Student: A phenylalanine on one strand of the target, acyl-coenzyme A thioesterase 13 from Trebouxiophyceae, faces all three helices of a 79-residue minibinder.

The target sequence is: MGTPEAGKLFLEALTGSGLEDIDLDHAPNFDTVALHTIRDIKATDGRVTCVLPVEARVQNRYNTLHGGCIATLVDVVGSAALVTQSERSGVSLHMSVEYLRPALSGDDVFIDAQVVKVGGLIATINVDLTSMNTGALIAQGKHIKFLSSKDKGIPRTPLVKTRSKL

The binder starts as: HELTPEQQASAARLAAPMSKFRRAAEPYDEGDASEEEEREYFSSRRDFQRAFHELLAGPGNEELLDIFFDAQEEADESS

Co-folded model of the target and the binder:
Amino acid sequence: MGTPEAGKLFLEALTGSGLEDIDLDHAPNFDTVALHTIRDIKATDGRVTCVLPVEARVQNRYNTLHGGCIATLVDVVGSAALVTQSERSGVSLHMSVEYLRPALSGDDVFIDAQVVKVGGLIATINVDLTSMNTGALIAQGKHIKFLSSKDKGIPRTPLVKTRSKL
Amino acid sequence: HELTPEQQASAARLAAPMSKFRRAAEPYDEGDASEEEEREYFSSRRDFQRAFHELLAGPGNEELLDIFFDAQEEADESS
């Protein structure tokens, strides 16, 4: 079964939060490049929370949090929440995001991912993003994953590694 | 809650791609799939994902998906 520690380690490994030897001179994966400034990762059974500062790297041309980054947070932090309860990696079937309010440059965004259901075949995860500065709801995401019928031993904490230039 | 005939037909269109993908996933998940088995894995995965999205796009179909997957899980537990 998954554990809270596995979920925290998964998110740290994927984003590079707290890792010293990320080789940024090679083409690192998108999750690391975009999200390595995530802090305050906390995990409990079925829940992962963290904070993203809205700095330039994650902003759009209007200096608000990029909608693509919001979707990435739903995917990545939601997946970490699933790892707290499941060793199966799953295949994404559906992800939806409701964009409600902008997150401004300099805001800190609180991400709260909670597993709604882990059945034998389907996992559903909800992810809320709120401004720590105002308390306002920025976005709400849902992620539906199909759980494979066999656990093939995929690592629960993916390794951050150097990628070939694409 | 009874499914409409349209909902029943939609659910039936998901069952076959799901079964095909679950079978294809067995050799792929073992880590020693041939090139042909790997192609079948990704092809059947794509077909299942497409069928899932088509069903989800219809009105009221989130509840139908819950009913469908709960029934499949019960059938799996019974065998």
């Amino acid at each position: 079964m998954g554990t809270p520690e596995a979920g925290k380690l998964f998110l740290e490994a994927l984003t590079g939060s707290g890792l010293e030897d990320i080789d940024l001179d090679h083409a690192p994966n998108f999750d690391t490049v975009a999200l390595h400034t995530i802090r305050d990762i906390k995990a409990t059974d079925g829940r992962v929370t963290c904070v993203l500062p809205v700095e330039a790297r994650v902003q759009n041309r209007y200096n608000t949090l990029h909608g693509g980054c919001i979707a990435t947070l739903v995917d990545v932090v939601g997946s970490a929440a699933l790892v707290t309860q499941s060793e199966r990696s799953g295949v994404s079937l559906h992800m939806s995001v409701e964009y409600l309010r902008p997150a401004l440059s300099g805001d800190d965004v609180f991400i709260d991912a909670q597993v709604v259901k882990v059945g034998g075949l389907i996992a559903t995860i909800n992810v809320d993003l709120t401004s720590m500065n105002t308390g306002a709801l920025i976005a709400q995401g849902k992620h539906i994953k199909f759980l494979s019928s066999k656990d093939k031993g995929i690592p629960r904490t993916p390794l951050v590694k150097t990628r070939s230039k694409l | 809650h009874e499914l409409t005939p349209e909902q029943q037909a939609s659910a039936a269109r998901l069952a076959a791609p799901m079964s095909k993908f679950r079978r294809a996933a067995e050799p792929y998940d073992e880590g020693d799939a041939s090139e042909e088995e790997e192609r079948e894995y990704f092809s059947s995965r794509r077909d299942f994902q497409r069928a899932f999205h088509e069903l989800l796009a219809g009105p009221g179909n989130e509840e139908l998906l819950d009913i469908f997957f709960d029934a499949q899980e019960e059938a799996d537990e019974s065998s």

What surrounds that ring?

Tutor: That is target F146, which forms a nonpolar patch with V91, L93, L121, I122 and I144, bordered by lysines. Any residue numbered above 79 is the target's; the others we discuss are the binder's. All structures and binding changes here are computed predictions, not measurements. Each trial edits the best design so far, the template, and is compared with it.

Student: What comes of A to E at position 71 with E to A at position 73?

Tutor: The pair comes out ahead in the prediction and becomes the template. Binder E73 lies against target G119, G120 and L121, hydrogen bonding to the loop's backbone; A73 touches only G120. Position 71 makes no lasting contact either way. Perhaps holding a charge against this loop costs more than those bonds repay, but neither edit is isolated.

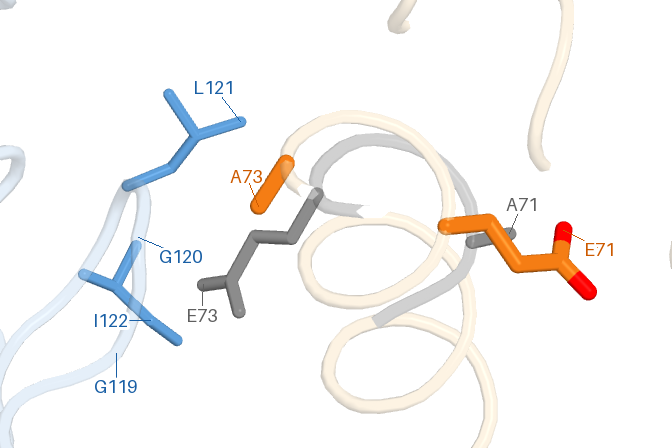
E to A at position 73 and A to E at position 71, with target G119 to I122; old side chains are gray, new ones orange and target residues blue. The close-ups each come from a single predicted structure, whose polar contacts are dashed; a bond that most other predictions lack is treated as absent in the text.

Student: And H to N at position 53?

Tutor: The prediction puts it ahead, so it is kept. Both side chains hydrogen bond to the backbone of target L93, but where histidine rests against target H94, asparagine hydrogen bonds to it. Binder Q49 also settles against L93. The compact amide seems to suit this strand's polar groups better.

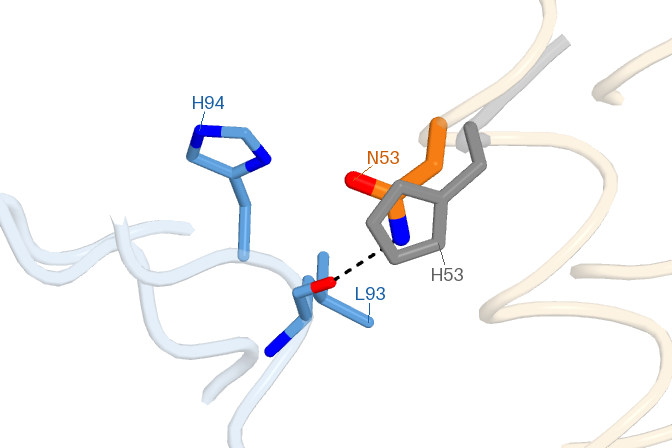
H to N at position 53, beside target L93 and H94.

Student: What about A to E at position 25?

Tutor: It comes out about level, and the template stays. Alanine has no stable partner, and glutamate only grazes target S148 and S149, apparently too lightly to matter.

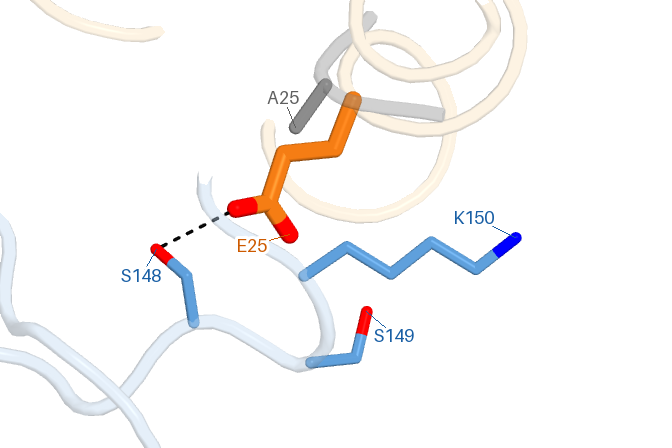
A to E at position 25, near target S148, S149 and K150.

Student: How do D to E at position 29 and R to L at position 45 fare?

Tutor: They come out ahead in the prediction, and both carry forward. Binder E29 still touches target K152 but lacks aspartate's salt bridge. L45 takes over arginine's contact with target V91, which binder F21 now reaches too. Leucine plausibly suits a nonpolar valine better than a charged side chain does, though the gain belongs to the pair.

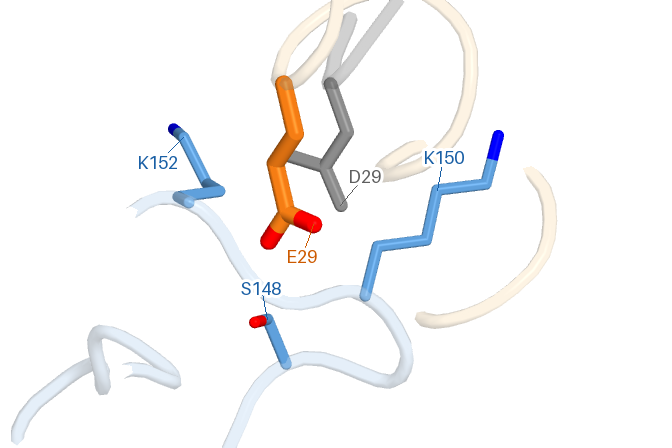
D to E at position 29, with target S148, K150 and K152.

Student: Take H to R at position 1, A to E at position 25 and Q to R at position 49. What happens?

Tutor: This trial finishes ahead in the prediction, and all three enter the template. R49 keeps glutamine's hydrogen bond to the target S92 backbone and its contact with L93. E25 now rests on target S148, while position 1 stays off the interface. Elsewhere, binder E29 hydrogen bonds to S148 and D66 forms a salt bridge with target K117. These polar additions may explain the gain, but no single edit can claim it.

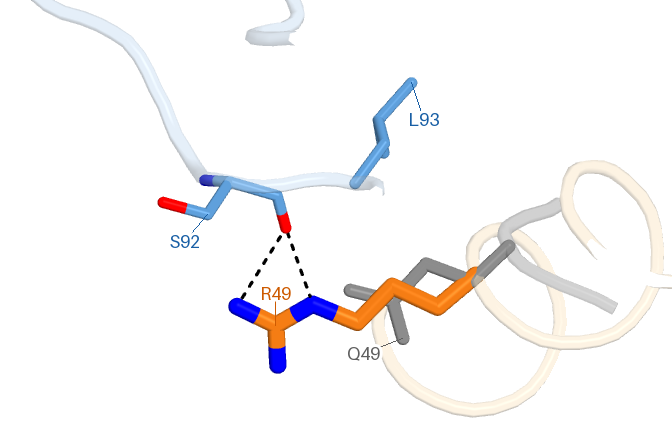
Q to R at position 49, beside target S92 and L93.

Student: What of E to F at position 29, R to F at position 49 and A to S at position 73?

Tutor: They fall far behind in the prediction and are dropped. The binder cannot be placed reliably, so its new contacts are unknown. Phenylalanine side chains cannot hydrogen bond to target S148 or S92 as E29 and R49 do, which may contribute.

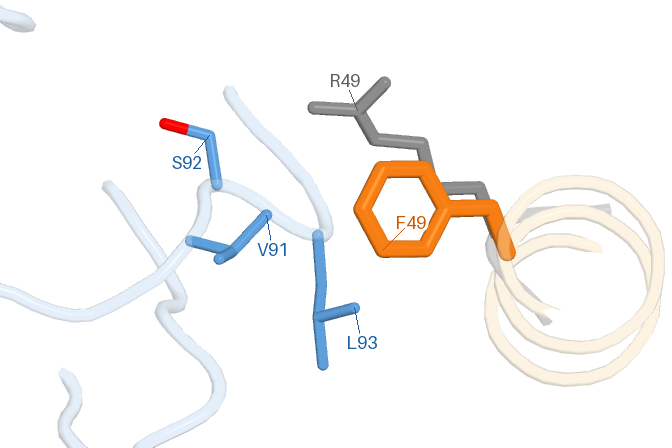
R to F at position 49, with target V91, S92 and L93.

Student: And F to L at position 48 with F to M at position 69?

Tutor: That design lands far behind in the prediction, so the template holds. L48 still meets target L93 and F146, with a smaller side chain. M69 keeps target I122 but trades L121 and F146 for K117, and binder E29 loses its bond to S148. Removing both rings probably leaves F146 less well covered.

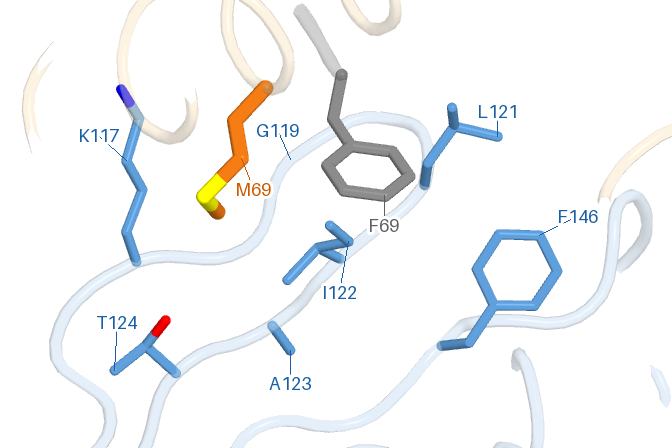
F to M at position 69, among target K117, L121, I122 and F146.

Student: Suppose F to M at position 69 comes with A to E at position 9 instead?

Tutor: The prediction is about even, and neither is adopted. Position 9 has no lasting target contact. M69 holds target L121 and I122 but loses F146, while binder M18 gains L121. Methionine thus looks tolerable, which points to L48, alone or in combination, as the previous trial's problem.

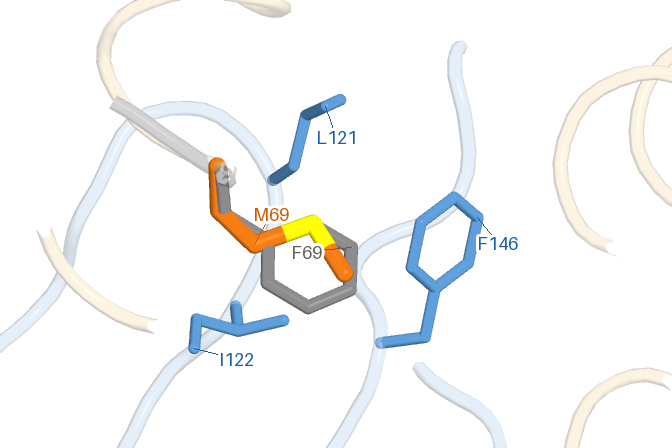
F to M at position 69, with target L121, I122 and F146.

Student: What follows from F to S at position 48, R to V at position 49 and D to H at position 70?

Tutor: The design comes out far behind in the prediction and is set aside. No trustworthy bound arrangement emerges. In the template, F48 covers target L93 and F146, R49 bonds to the S92 backbone, and D70 pairs with K117. Giving up nonpolar bulk, a hydrogen bond donor and a charge together is presumably too much.

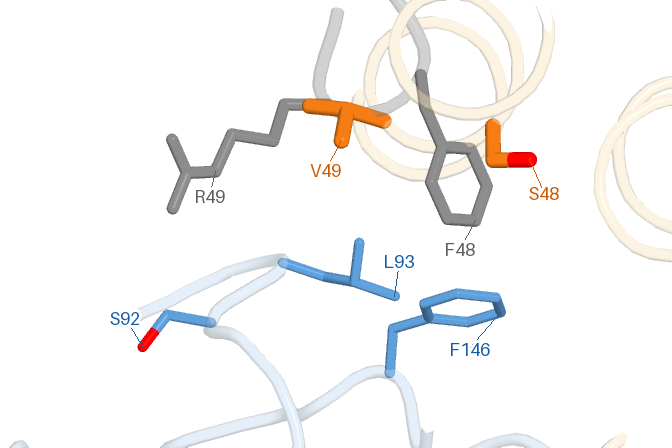
R to V at position 49 and F to S at position 48, with target S92, L93 and F146.

Student: How about L to M at position 45, F to V at position 52 and E to Q at position 62?

Tutor: These come out behind in the prediction and are not kept. M45 retains target V91. F52 spans target L93, H94 and I144, whereas valine reaches only L93, although binder L56 and L65 pick up I144. Q62 replaces a salt bridge to target K142 with hydrogen bonds to it and T124, and D66 loses K117. Either reduced bulk or lost charge pairing could be responsible.

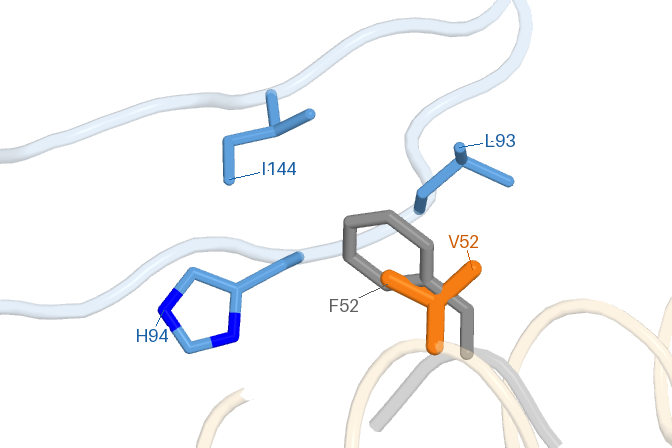
F to V at position 52, with target L93, H94 and I144.

Student: And N to D at position 53, D to E at position 66 and Q to Y at position 72?

Tutor: The prediction places them far behind the template, which stays. D53 only skims target L93 and H94, without asparagine's hydrogen bonds. E66 loses the salt bridge to target K117, and Y72 loses a faint contact with L121. Aspartate cannot donate a hydrogen bond as an amide can, a plausible cause that this trial does not isolate.

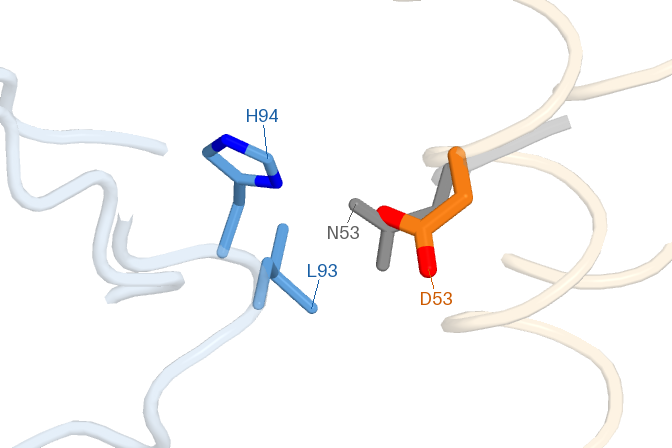
N to D at position 53, beside target L93 and H94.

Student: What does K to R at position 20 do alongside F to M at position 69?

Tutor: It roughly ties, leaving the template unchanged. Neither residue at 20 engages the target. Again M69 keeps target L121 and I122 and gives up F146, while binder M18 reaches L121, possibly compensating.

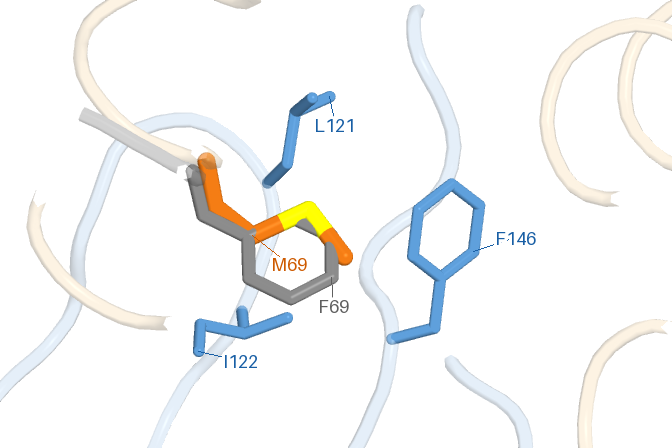
F to M at position 69, near target L121, I122 and F146.

Student: Where do R to E at position 46, F to L at position 48 and D to A at position 76 end up?

Tutor: Far behind in the prediction, so none is retained. L48 touches target F146 but loses L93, and binder F21, R22 and E25 lose V91, F146 and S148 respectively. Position 46 has no stable partner, and A76 gives up only a glancing touch on L121. Suspicion again falls on losing the ring at 48, though the charge changes could matter.

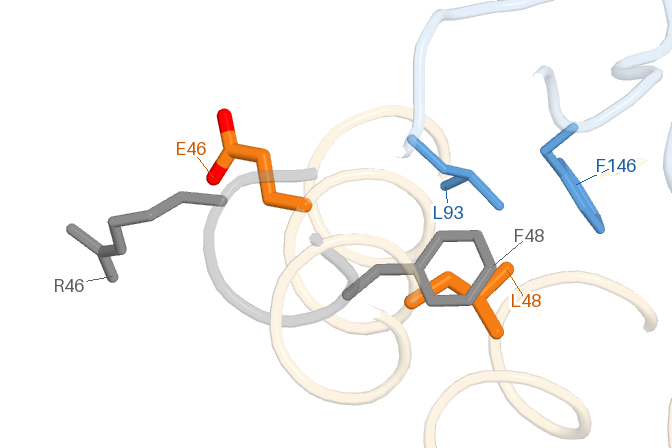
F to L at position 48 and R to E at position 46, with target L93 and F146.

Student: And A to E at position 9 with D to T at position 32?

Tutor: The prediction hardly moves, and the template stands. Neither position holds the target before or after, and binder D66 merely sits less snugly against K117.

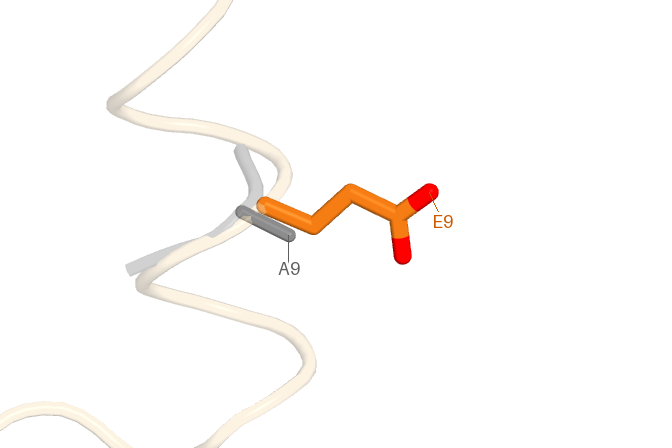
A to E at position 9, with no target residue close enough to draw.

Student: What about E to Y at position 30, F to Y at position 48 and A to L at position 73?

Tutor: They trail far behind in the prediction and are discarded. Y30, like glutamate, just brushes target K150, and Y48 keeps L93 and F146. L73 retains G120 but loses L121, and binder E29 loses its S148 bond. These modest changes don't explain so large a drop; a buried hydroxyl at 48 or crowding at 73 might.

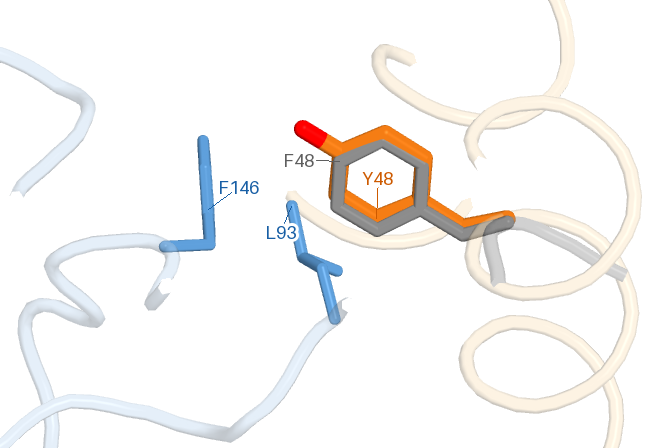
F to Y at position 48, beside target L93 and F146.

Student: How does L to I at position 45 fare with A to Q at position 73?

Tutor: The pair comes out far behind in the prediction, and the template remains. The binder shifts on the target. I45 meets F146 instead of V91, Q73 leaves G120 and L121 to graze V118 and G119, and binder M18 and R22 lose F146. Isoleucine's branching near the backbone or glutamine's length could be displacing it.

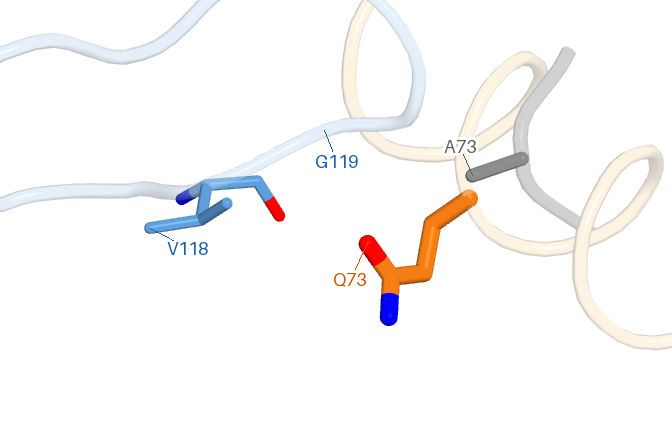
A to Q at position 73, near target V118 and G119, with the old binder laid onto the new pose.

Student: And K to R at position 20 alone?

Tutor: It comes out about level and is not adopted. One positive side chain replaces another, and neither has a lasting target contact.

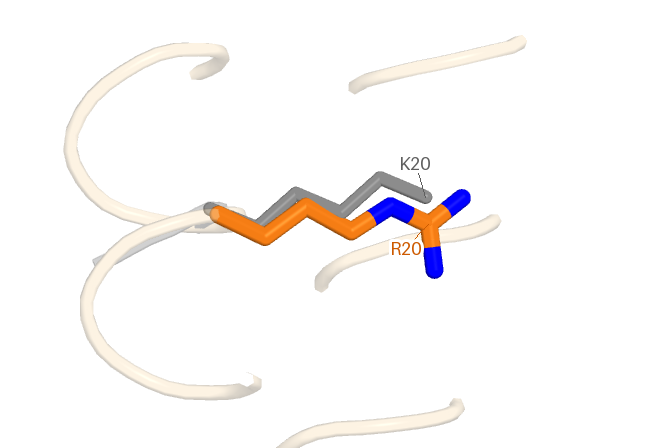
K to R at position 20, with no target residue close enough to draw.

Student: Which design is best overall?

Tutor: The template from the fifth trial, carrying R1, E25, E29, L45, R49, N53, E71 and A73. It comes out far ahead of the start in the prediction, with a confidently modelled interface.

Its sequence is: RELTPEQQASAARLAAPMSKFRRAEEPYEEGDASEEEEREYFSSLRDFRRAFNELLAGPGNEELLDIFFDEQAEADESS

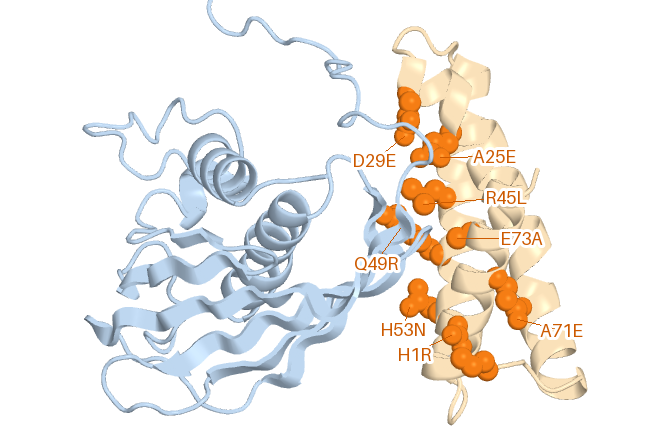
The whole final complex, target pale blue and binder pale orange, with side chains that differ from the start as orange spheres.

Student: So what does this target want from a binder?

Tutor: The predictions favor a nonpolar core: binder M18, F21 and F48 around target F146, F48 and F52 over L93, and L45 on V91. Position 69, against L121 and I122, accepts phenylalanine or methionine. Along the target strand from S92 to H94, they favor hydrogen bonding through R49 and N53, the latter being the only gain traced to a single edit. At the rim they favor acids, with E26 facing K150, E62 facing K142, D66 and D70 facing K117, and E25 and E29 beside S148. A small alanine at 73 suits the G120 loop.

They disfavor designs that replace F48, even with leucine or tyrosine, shrink F52, put aspartate at 53, make 49 nonpolar or enlarge A73. Those edits all come in combinations, so each warning is an inference.